Side-chain changes in a minibinder against a BsuPI domain protein

A tryptophan, the only aromatic residue in the site, sits on a strand of the target, a bacterial protein containing an intracellular proteinase inhibitor BsuPI domain. Its designed partner is an 87-residue minibinder. All structures and binding outcomes described here are computed predictions, not experimental measurements.

Target sequence: MHVSFALFADAANISQEGKLNILGVFDAVQVGQLPALHPRAHLVVRLKGGAADVGRHTVSLRWVNPSGVELWSSDGEIEVEGIPPMATEMDLPLIAAIDLPLNESGAYTMRIALDATPHAEVALLVRAAPPQFVAPRGGLVS

Starting binder: SDIRYEFEVTILDDGSVEVIIYAIDPDGNRYPPYFLLQVPLPRSATVDADDAAGVADITYELEDARIALRFIAENAFRGADEYYRSQ

The predicted pose of the binder on its target:
Amino acid sequence: MHVSFALFADAANISQEGKLNILGVFDAVQVGQLPALHPRAHLVVRLKGGAADVGRHTVSLRWVNPSGVELWSSDGEIEVEGIPPMATEMDLPLIAAIDLPLNESGAYTMRIALDATPHAEVALLVRAAPPQFVAPRGGLVS
Amino acid sequence: SDIRYEFEVTILDDGSVEVIIYAIDPDGNRYPPYFLLQVPLPRSATVDADDAAGVADITYELEDARIALRFIAENAFRGADEYYRSQ
């Protein structure tokens, strides 16, 4: 079993027909200040498996900052029960929206391991932006 | 440690599972919420959240597979702790 692709997006879902919809793919963000929490980054991982992959697998997700510090992690299990009729492979989507902690500027990685073996990394470049317009306190509200 | 966690789980209209995690200090103060959203498949999804253990397991079923993810609240809040202290 292997990673076909992995990315961050603003949104993702799976249609009733099993098609993967991905909207607003990104690999860089600007933040007004650090530390920050980037809200609801959709991690999309497409896994591919064949008949030899029927059974139990592990997945590991590890969010690592530019200094090599792990800031967030998740572990999971995948049970592959079979291969679709008339297919030689199956596609397994993994989609989670995650609030990503950001404590430094630089290159972050989401490290993806399958069965304790590294398979993919999703990079995110984080830059601190110059100060922007600051709205008056107590001003117009919605 | 002395931090405890509470999960709020909502299955949204589109079948996605929204998990909100609160960290609560010994004085009863809540940190800002941490959000997880598991995008569903058209099949069933389930959540097993254990506040005392600080763990939520999200399981969803595909036609030919089952995927279960484990979220450990301490791992989420440890990474975000610097941000929350700066607020």

At the start, binder strand 6 pairs its backbone with the target strand carrying Asp75, Glu77 and Glu79. Binder strand 3 lies against target Arg40 and Asp99, and binder helix 1 covers target Pro35 to Leu37. Each mutant is made from and compared with the baseline, meaning the best design so far.

1. With D64R in place, the binder is predicted to bind far worse. Binder Asp64, in the loop before strand 6, makes a backbone hydrogen bond with target Glu81 and rests against target Pro84. The mutant has no reliable bound arrangement. A long, positive side chain may be incompatible with the shape this loop needs.

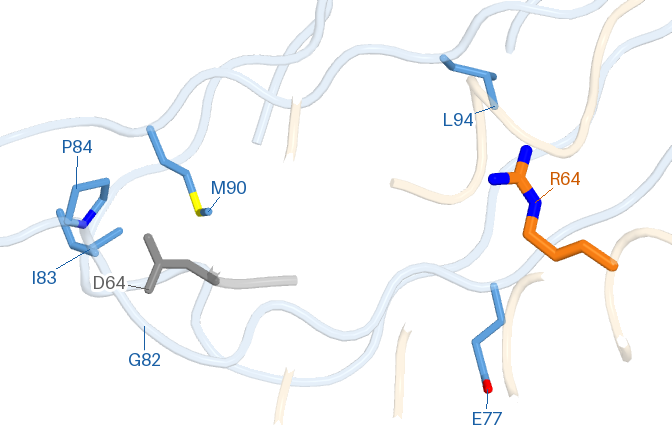
D64R overlaid on the baseline pose, with the old side chain gray, the new one orange, and target residues including Gly82, Ile83 and Pro84 blue. Here and below, any dashes link polar atoms that lie close in one sampled model; the text counts only contacts that most of the models share.

2. For D64Q, the predicted verdict is a large loss. Glutamine is uncharged, yet the binder again cannot be placed with confidence. Positive charge alone therefore cannot explain both results, and the loop may depend on aspartate's short reach or its negative charge.

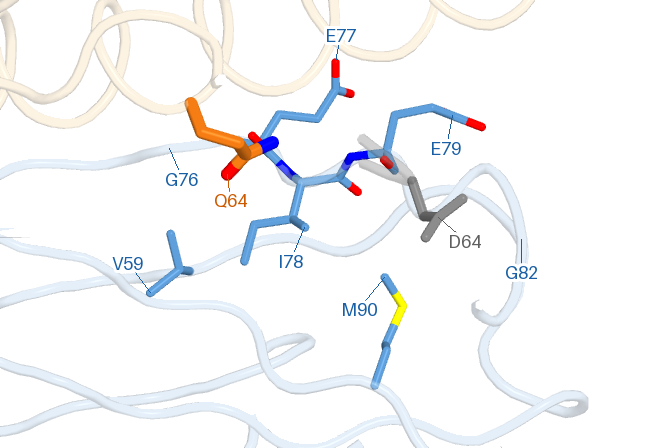
D64Q overlaid on the baseline pose, with target Glu77, Ile78, Glu79 and Gly82.

3. Together, R66N, A68I, F71V and A80F are expected to weaken the complex. The strand pairing slips by two residues: binder position 66 moves from target Glu79 to Glu81, and position 68 from target Glu77 to Glu79. Binder Val71 lacks the phenylalanine's contacts with target Trp72 and Ser74, while binder Phe80 and Phe35 now reach that tryptophan. The slip may cost more than the new packing returns, though no single change can be blamed.

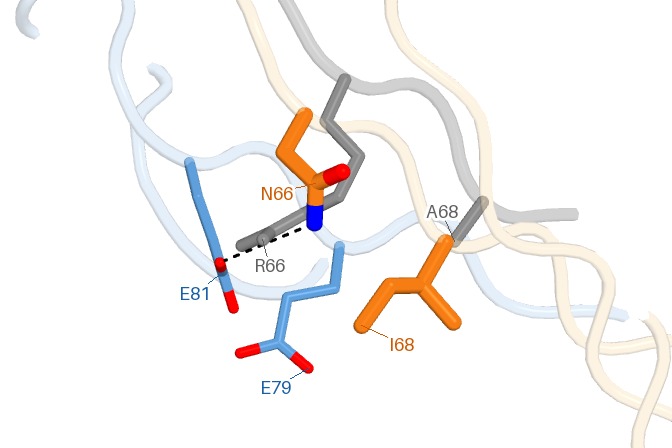
A68I and R66N beside target Glu79 and Glu81, with the old binder overlaid on the new pose.

4. L41R is predicted to make a far tighter binder. This loop position gives up leucine's contact with target Ile14, and arginine hydrogen-bonds to the backbone of target Gln16. Elsewhere, binder Tyr34 gains backbone hydrogen bonds with target Asp99 and packing against target Arg40. Arginine is a good donor to exposed carbonyls, but the benefit may also come from better seating of strand 3. This mutant becomes the baseline.

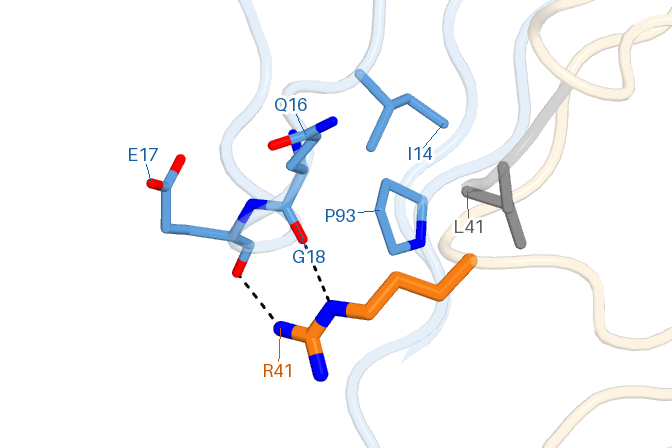
L41R among target Ile14, Gln16, Glu17, Gly18 and Pro93.

5. Carrying R70I, F71Y, E82Y and Y84R, the modelled complex appears far less stable than the baseline. Beforehand, binder Arg70 bonds through its backbone to target Ser74 and Asp75, binder Phe71 meets target Trp72, and binder Glu82 meets target Pro35. Binder Tyr84 only grazes the target. No dependable pose remains, so the damage cannot be divided between strand and helix.

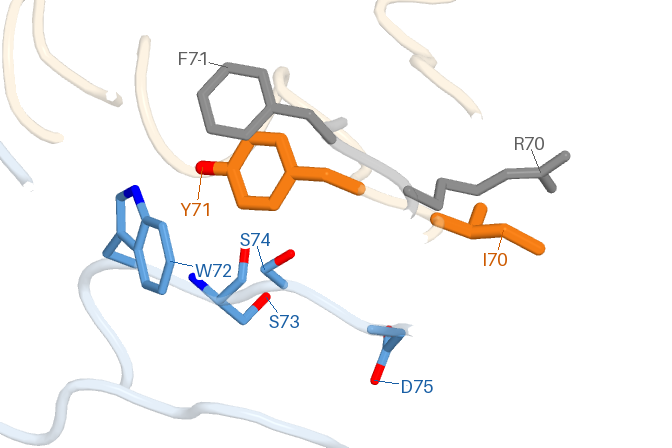
R70I and F71Y overlaid on the baseline pose, beside target Trp72 through Asp75.

6. For the mutant with F35N, D64E, F71Y and A80M, predicted affinity declines sharply. Binder Phe35 lies against target Trp72, Ala96 and Ile98 in the baseline, a nonpolar patch that asparagine would probably suit poorly. Glutamate also lengthens the sensitive side chain at binder position 64. Either could contribute, but the mutant's placement is too uncertain to tell.

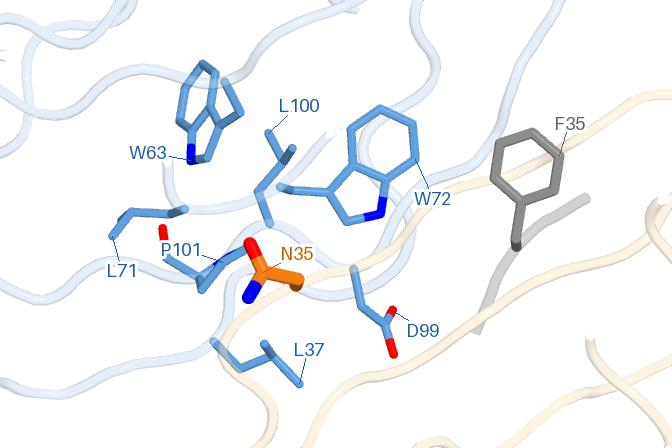
F35N overlaid on the baseline pose, with target Leu71, Trp72, Asp99 and Pro101.

7. With F35Y, D64N, R66Q and R78M in place, the binder is predicted to bind worse. Binder Asn64 and Gln66 keep their backbone pairing, which suggests that an aspartate-sized residue preserves the loop. Binder Met78 gains contact with target Leu71, but binder Tyr35 no longer reaches target Ala96, and binder Arg70 loses its bond to target Ser74. These losses may explain the decline.

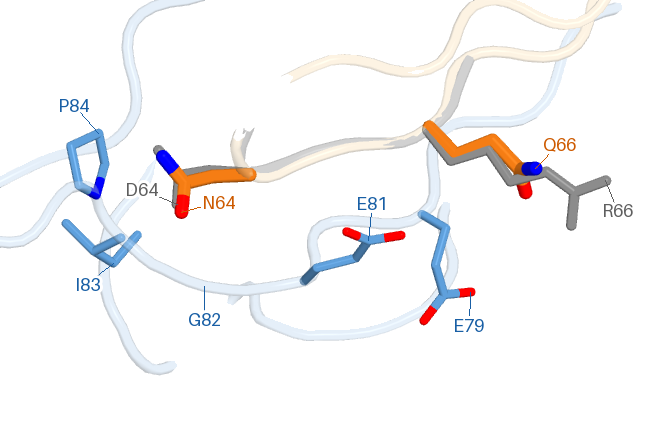
D64N and R66Q beside target Glu79, Glu81, Gly82 and Pro84.

8. The computed verdict on E82V is a large loss. This helix position shifts its contact from target Pro35 to Asn103, and neighbouring binder Tyr83 loses target Leu37. Valine is short, branched near the backbone and less favourable in helices than glutamate, so it may disturb how the helix sits.

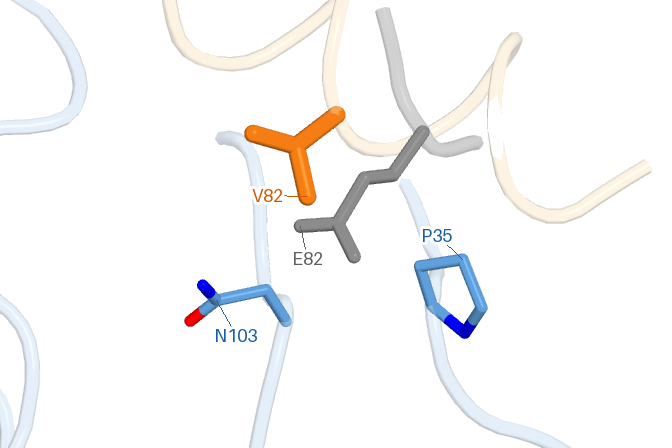
E82V with target Pro35 and Asn103.

9. The set P33A, Y34W, R41L and L69W is expected to strengthen the complex. Where binder Leu69 only brushes the target, Trp69 covers target Val59, Leu61 and Ser74 to Gly76, and hydrogen-bonds to that serine. Binder Trp34 lies against target Arg40, Ala97 and Asp99, replacing the tyrosine's backbone bonds with broader packing. Binder Leu41 trades its bond to target Gln16 for contact with Gly18, while binder Ala33 makes no lasting contact. The larger rings may help, but the gain belongs to the set, and all four changes enter the baseline.

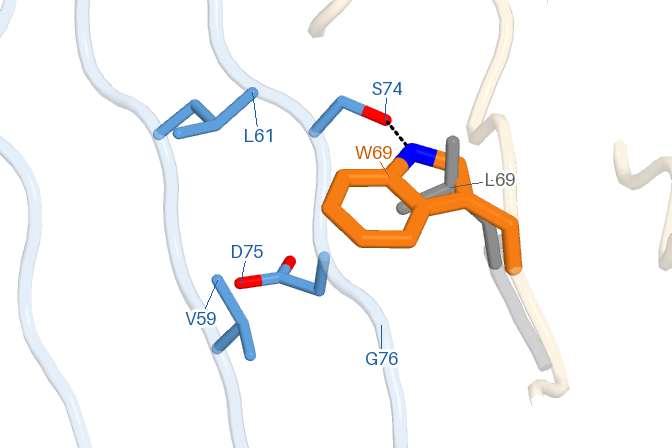
L69W among target Val59, Leu61, Ser74, Asp75 and Gly76.

10. G79Q is predicted to make a looser binder. Binder Gly79, in helix 1, forms a backbone hydrogen bond with target Leu71. Glutamine loses this bond and leans on target Pro101, while binder Tyr83 loses target Ala36. Having no side chain probably lets the helix approach more closely.

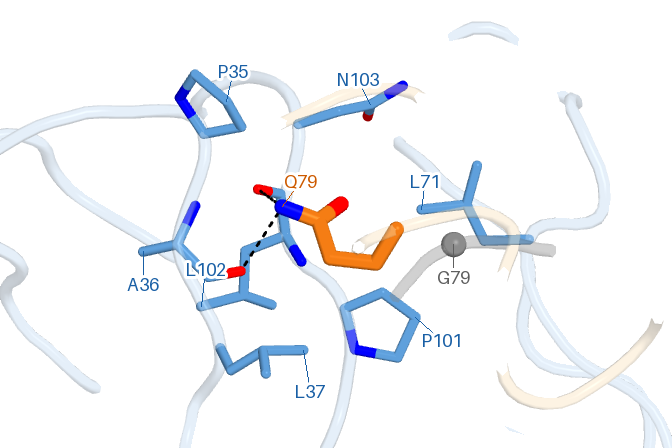
G79Q with target Ala36, Leu37, Leu71 and Pro101.

11. Carrying D64R on the present baseline, the modelled complex appears far less stable. Binder Asp64 here pairs with the backbone of target Glu81 and Gly82 and touches target Pro84. Arginine again leaves no credible pose, so the changes accepted elsewhere do not seem to relax this loop's requirements.

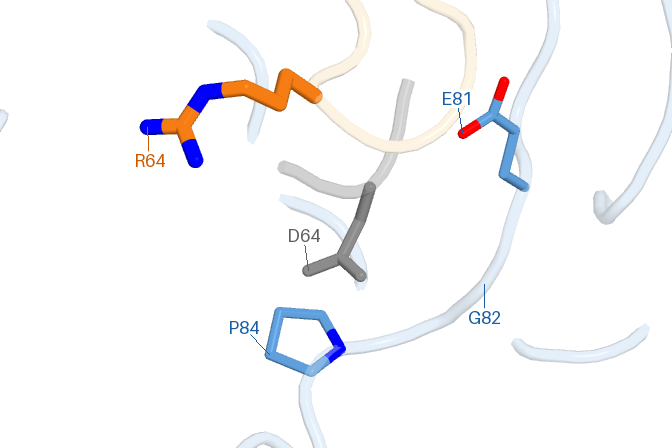
D64R overlaid on the baseline pose, beside target Glu81, Gly82 and Pro84.

12. For W69N, predicted affinity holds about steady. Asparagine keeps the hydrogen bond to target Ser74 but gives up the ring's packing, including that on target Val59 and Leu61. Binder Arg66 gains a salt bridge with target Glu81, while binder Arg70 loses its bond to target Ser74. The ring's broad contact is apparently either dispensable or compensated. The baseline keeps Trp69.

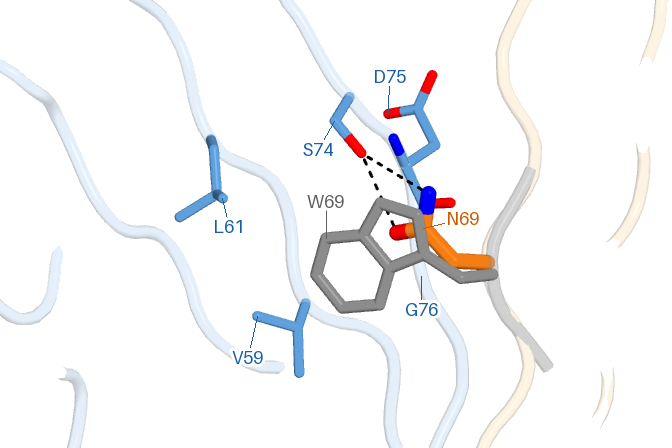
W69N with target Val59, Leu61 and Ser74 through Gly76.

13. With L36M, L62Q, I67R and Y84H in place, the binder is predicted to bind far worse. In the baseline, binder Ile67 sits against target Ile78 and Leu92, and binder Leu36 pairs with the backbone of target Ala97. The other two positions make little contact. Putting a charge between nonpolar side chains is a plausible cause, but there is no trustworthy pose to confirm it.

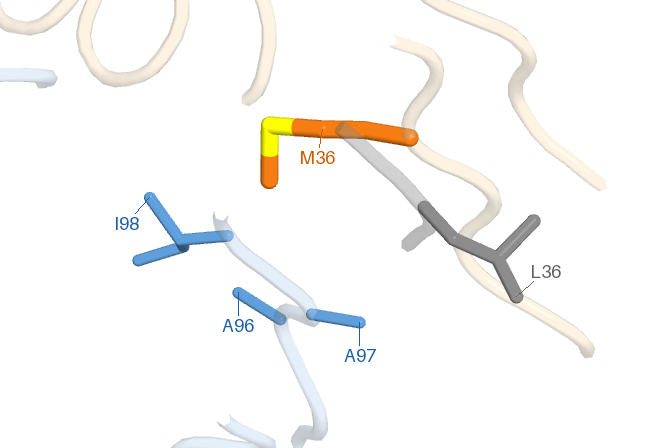
L36M overlaid on the baseline pose, beside target Ala96, Ala97 and Ile98.

14. For L37G, L41Y, I67Q and Y83G, the predicted verdict is a large loss. Binder Gly83 abandons the tyrosine's patch on target Pro35, Ala36 and Leu37, and binder Gly37 scarcely reaches target Ala96. Binder Gln67 keeps target Ile78 but loses Leu92. Binder Tyr41 moves from target Gly18 to Ser15 and Gln16, which seems too little to offset packing removed from both strands and the helix.

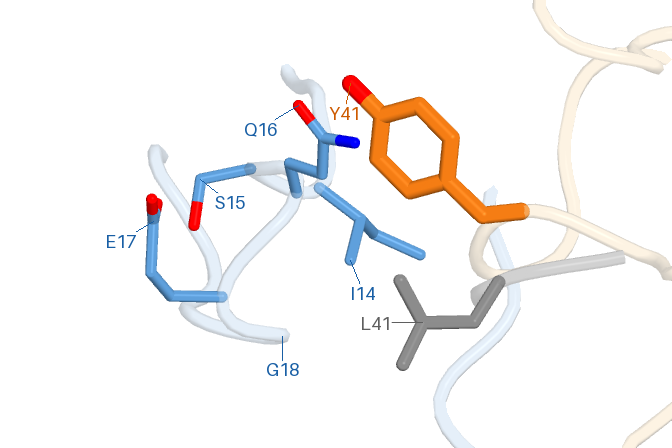
L41Y beside target Ile14 through Gly18.

15. Together, W34R, Q38F, L62R and W69D are expected to weaken the complex greatly. Binder Gln38 normally hydrogen-bonds to the backbone of target Ala12, which a phenylalanine side chain cannot do. Binder Arg34 would face target Arg40, and binder Asp69 would lie near target Asp75, both pairings of like charge. These remain inferences, because the mutant settles into no convincing pose.

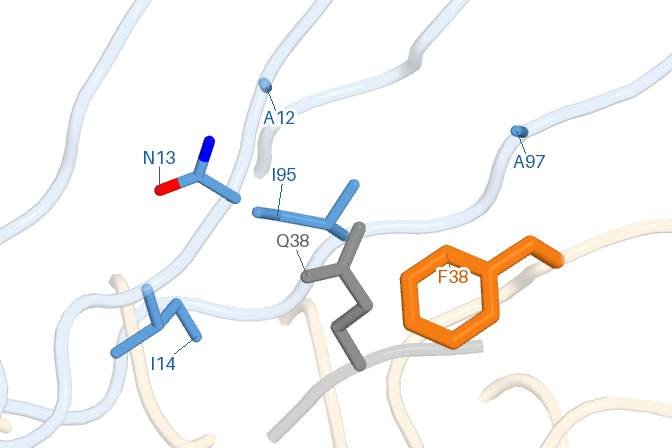
Q38F overlaid on the baseline pose, with target Ala12, Asn13 and Ile95.

16. L36T is predicted to make the binder neither appreciably tighter nor looser. Leucine and threonine make the same backbone hydrogen bond with target Ala97, and contacts elsewhere show both gains and losses. The position appears to act through its main chain, which strand-friendly threonine preserves. The baseline keeps Leu36.

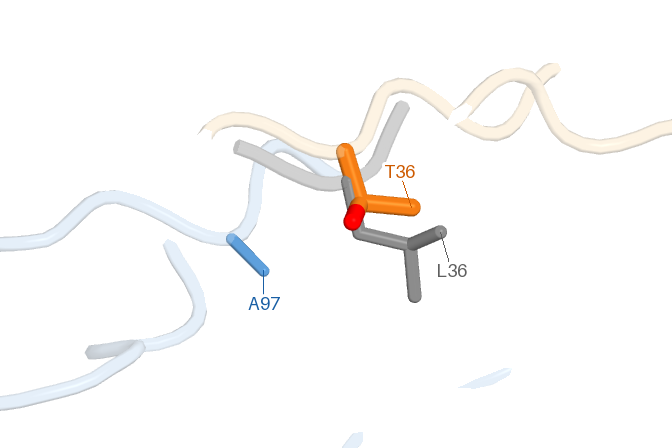
L36T beside target Ala97.

17. Carrying L41R on the present baseline, the modelled complex appears about as stable as before. Leucine's contact with target Gly18 gives way to packing on target Gln16 and a hydrogen bond to the backbone of target Glu17. The large benefit in mutant 4 thus depends on context, perhaps because strand 3 is now well seated without arginine. The baseline keeps Leu41.

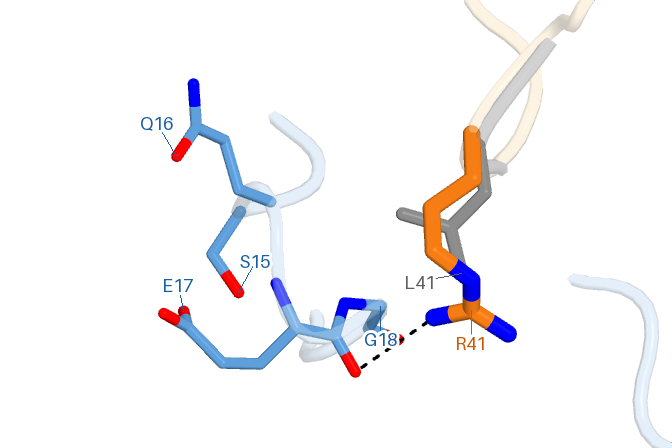
L41R with target Ser15, Gln16, Glu17 and Gly18.

18. For R70Y, predicted affinity declines steeply. Binder Arg70 bonds through its backbone to target Ser74 and Asp75, whereas tyrosine holds no consistent contact and the binder shifts. Binder Trp34 also loses target Ala97, and binder Gln38 its bond to target Ala12. The contacts do not explain why the side chain matters, but they show that a backbone-bonded position is not always free to vary.

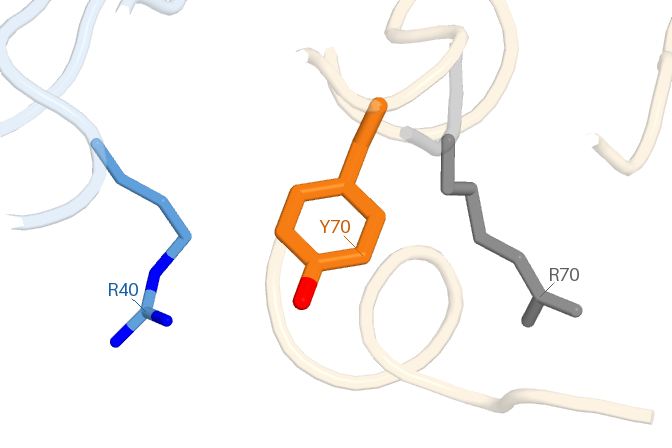
R70Y and target Arg40, with the old binder overlaid on the new pose.

19. With W34E in place, the binder is predicted to bind worse. Glutamate forms a salt bridge with target Arg40, but sits near the like charge of target Asp99 and sacrifices the ring's packing. Binder Leu37, Val39 and Pro40 also lose contacts. A neutral aromatic residue seems to suit this patch of mixed charge better than an acid.

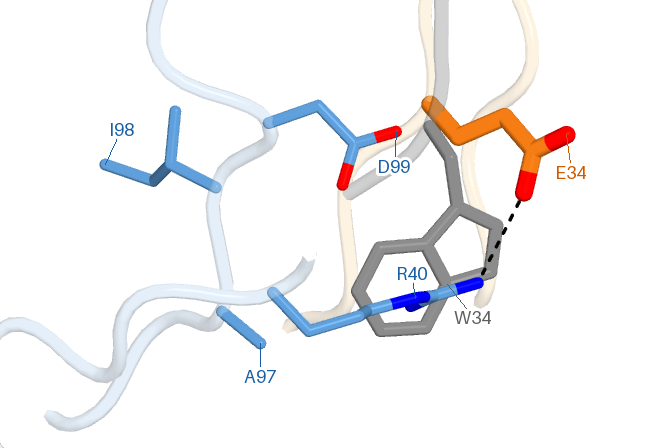
W34E among target Arg40, Ala97, Ile98 and Asp99.

The best design overall is mutant 9, which has a confidently modelled interface and is predicted to bind far better than the start. It differs from the start by P33A, Y34W and L69W, since position 41 returns to leucine.

Final binder: SDIRYEFEVTILDDGSVEVIIYAIDPDGNRYPAWFLLQVPLPRSATVDADDAAGVADITYELEDARIAWRFIAENAFRGADEYYRSQ

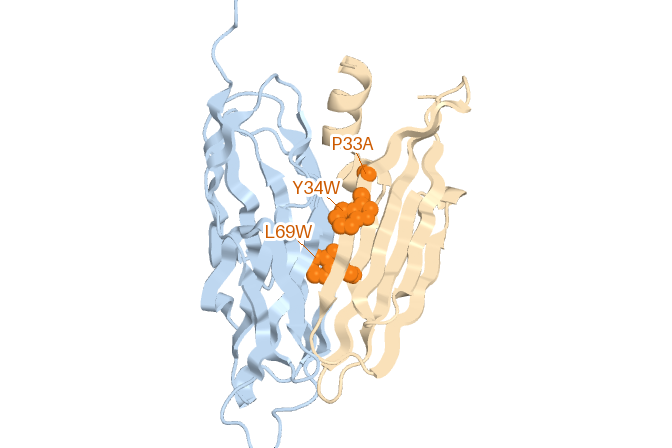
The whole final complex, with the target pale blue, the binder pale orange, and side chains that differ from the start as orange spheres.

The predictions favor a binder that pairs with two target strands: binder positions 66, 68 and 70 with target Glu79, Glu77 and Asp75, and binder positions 36 and 38 with target Ala97 and Ile95. Around this backbone pairing they favor a neutral aromatic at binder position 34, beside target Arg40 and Asp99. Binder Phe35, Leu37, Ile67 and Tyr83 supply nonpolar packing and Gln38 a hydrogen bond, although the evidence for these comes from combined changes.

Single changes support keeping the binder's short Asp64 in its loop, Arg70 in strand 6, and Gly79 and Glu82 in the helix. In the final design, position 36 accepts leucine or threonine, position 41 leucine or arginine, and position 69 tryptophan or asparagine, both of which bond to target Ser74. The predictions disfavor long side chains at binder position 64, tyrosine at 70, added bulk at 79, valine at 82 and an acid at 34, along with combinations that strip nonpolar packing or shift the strand register.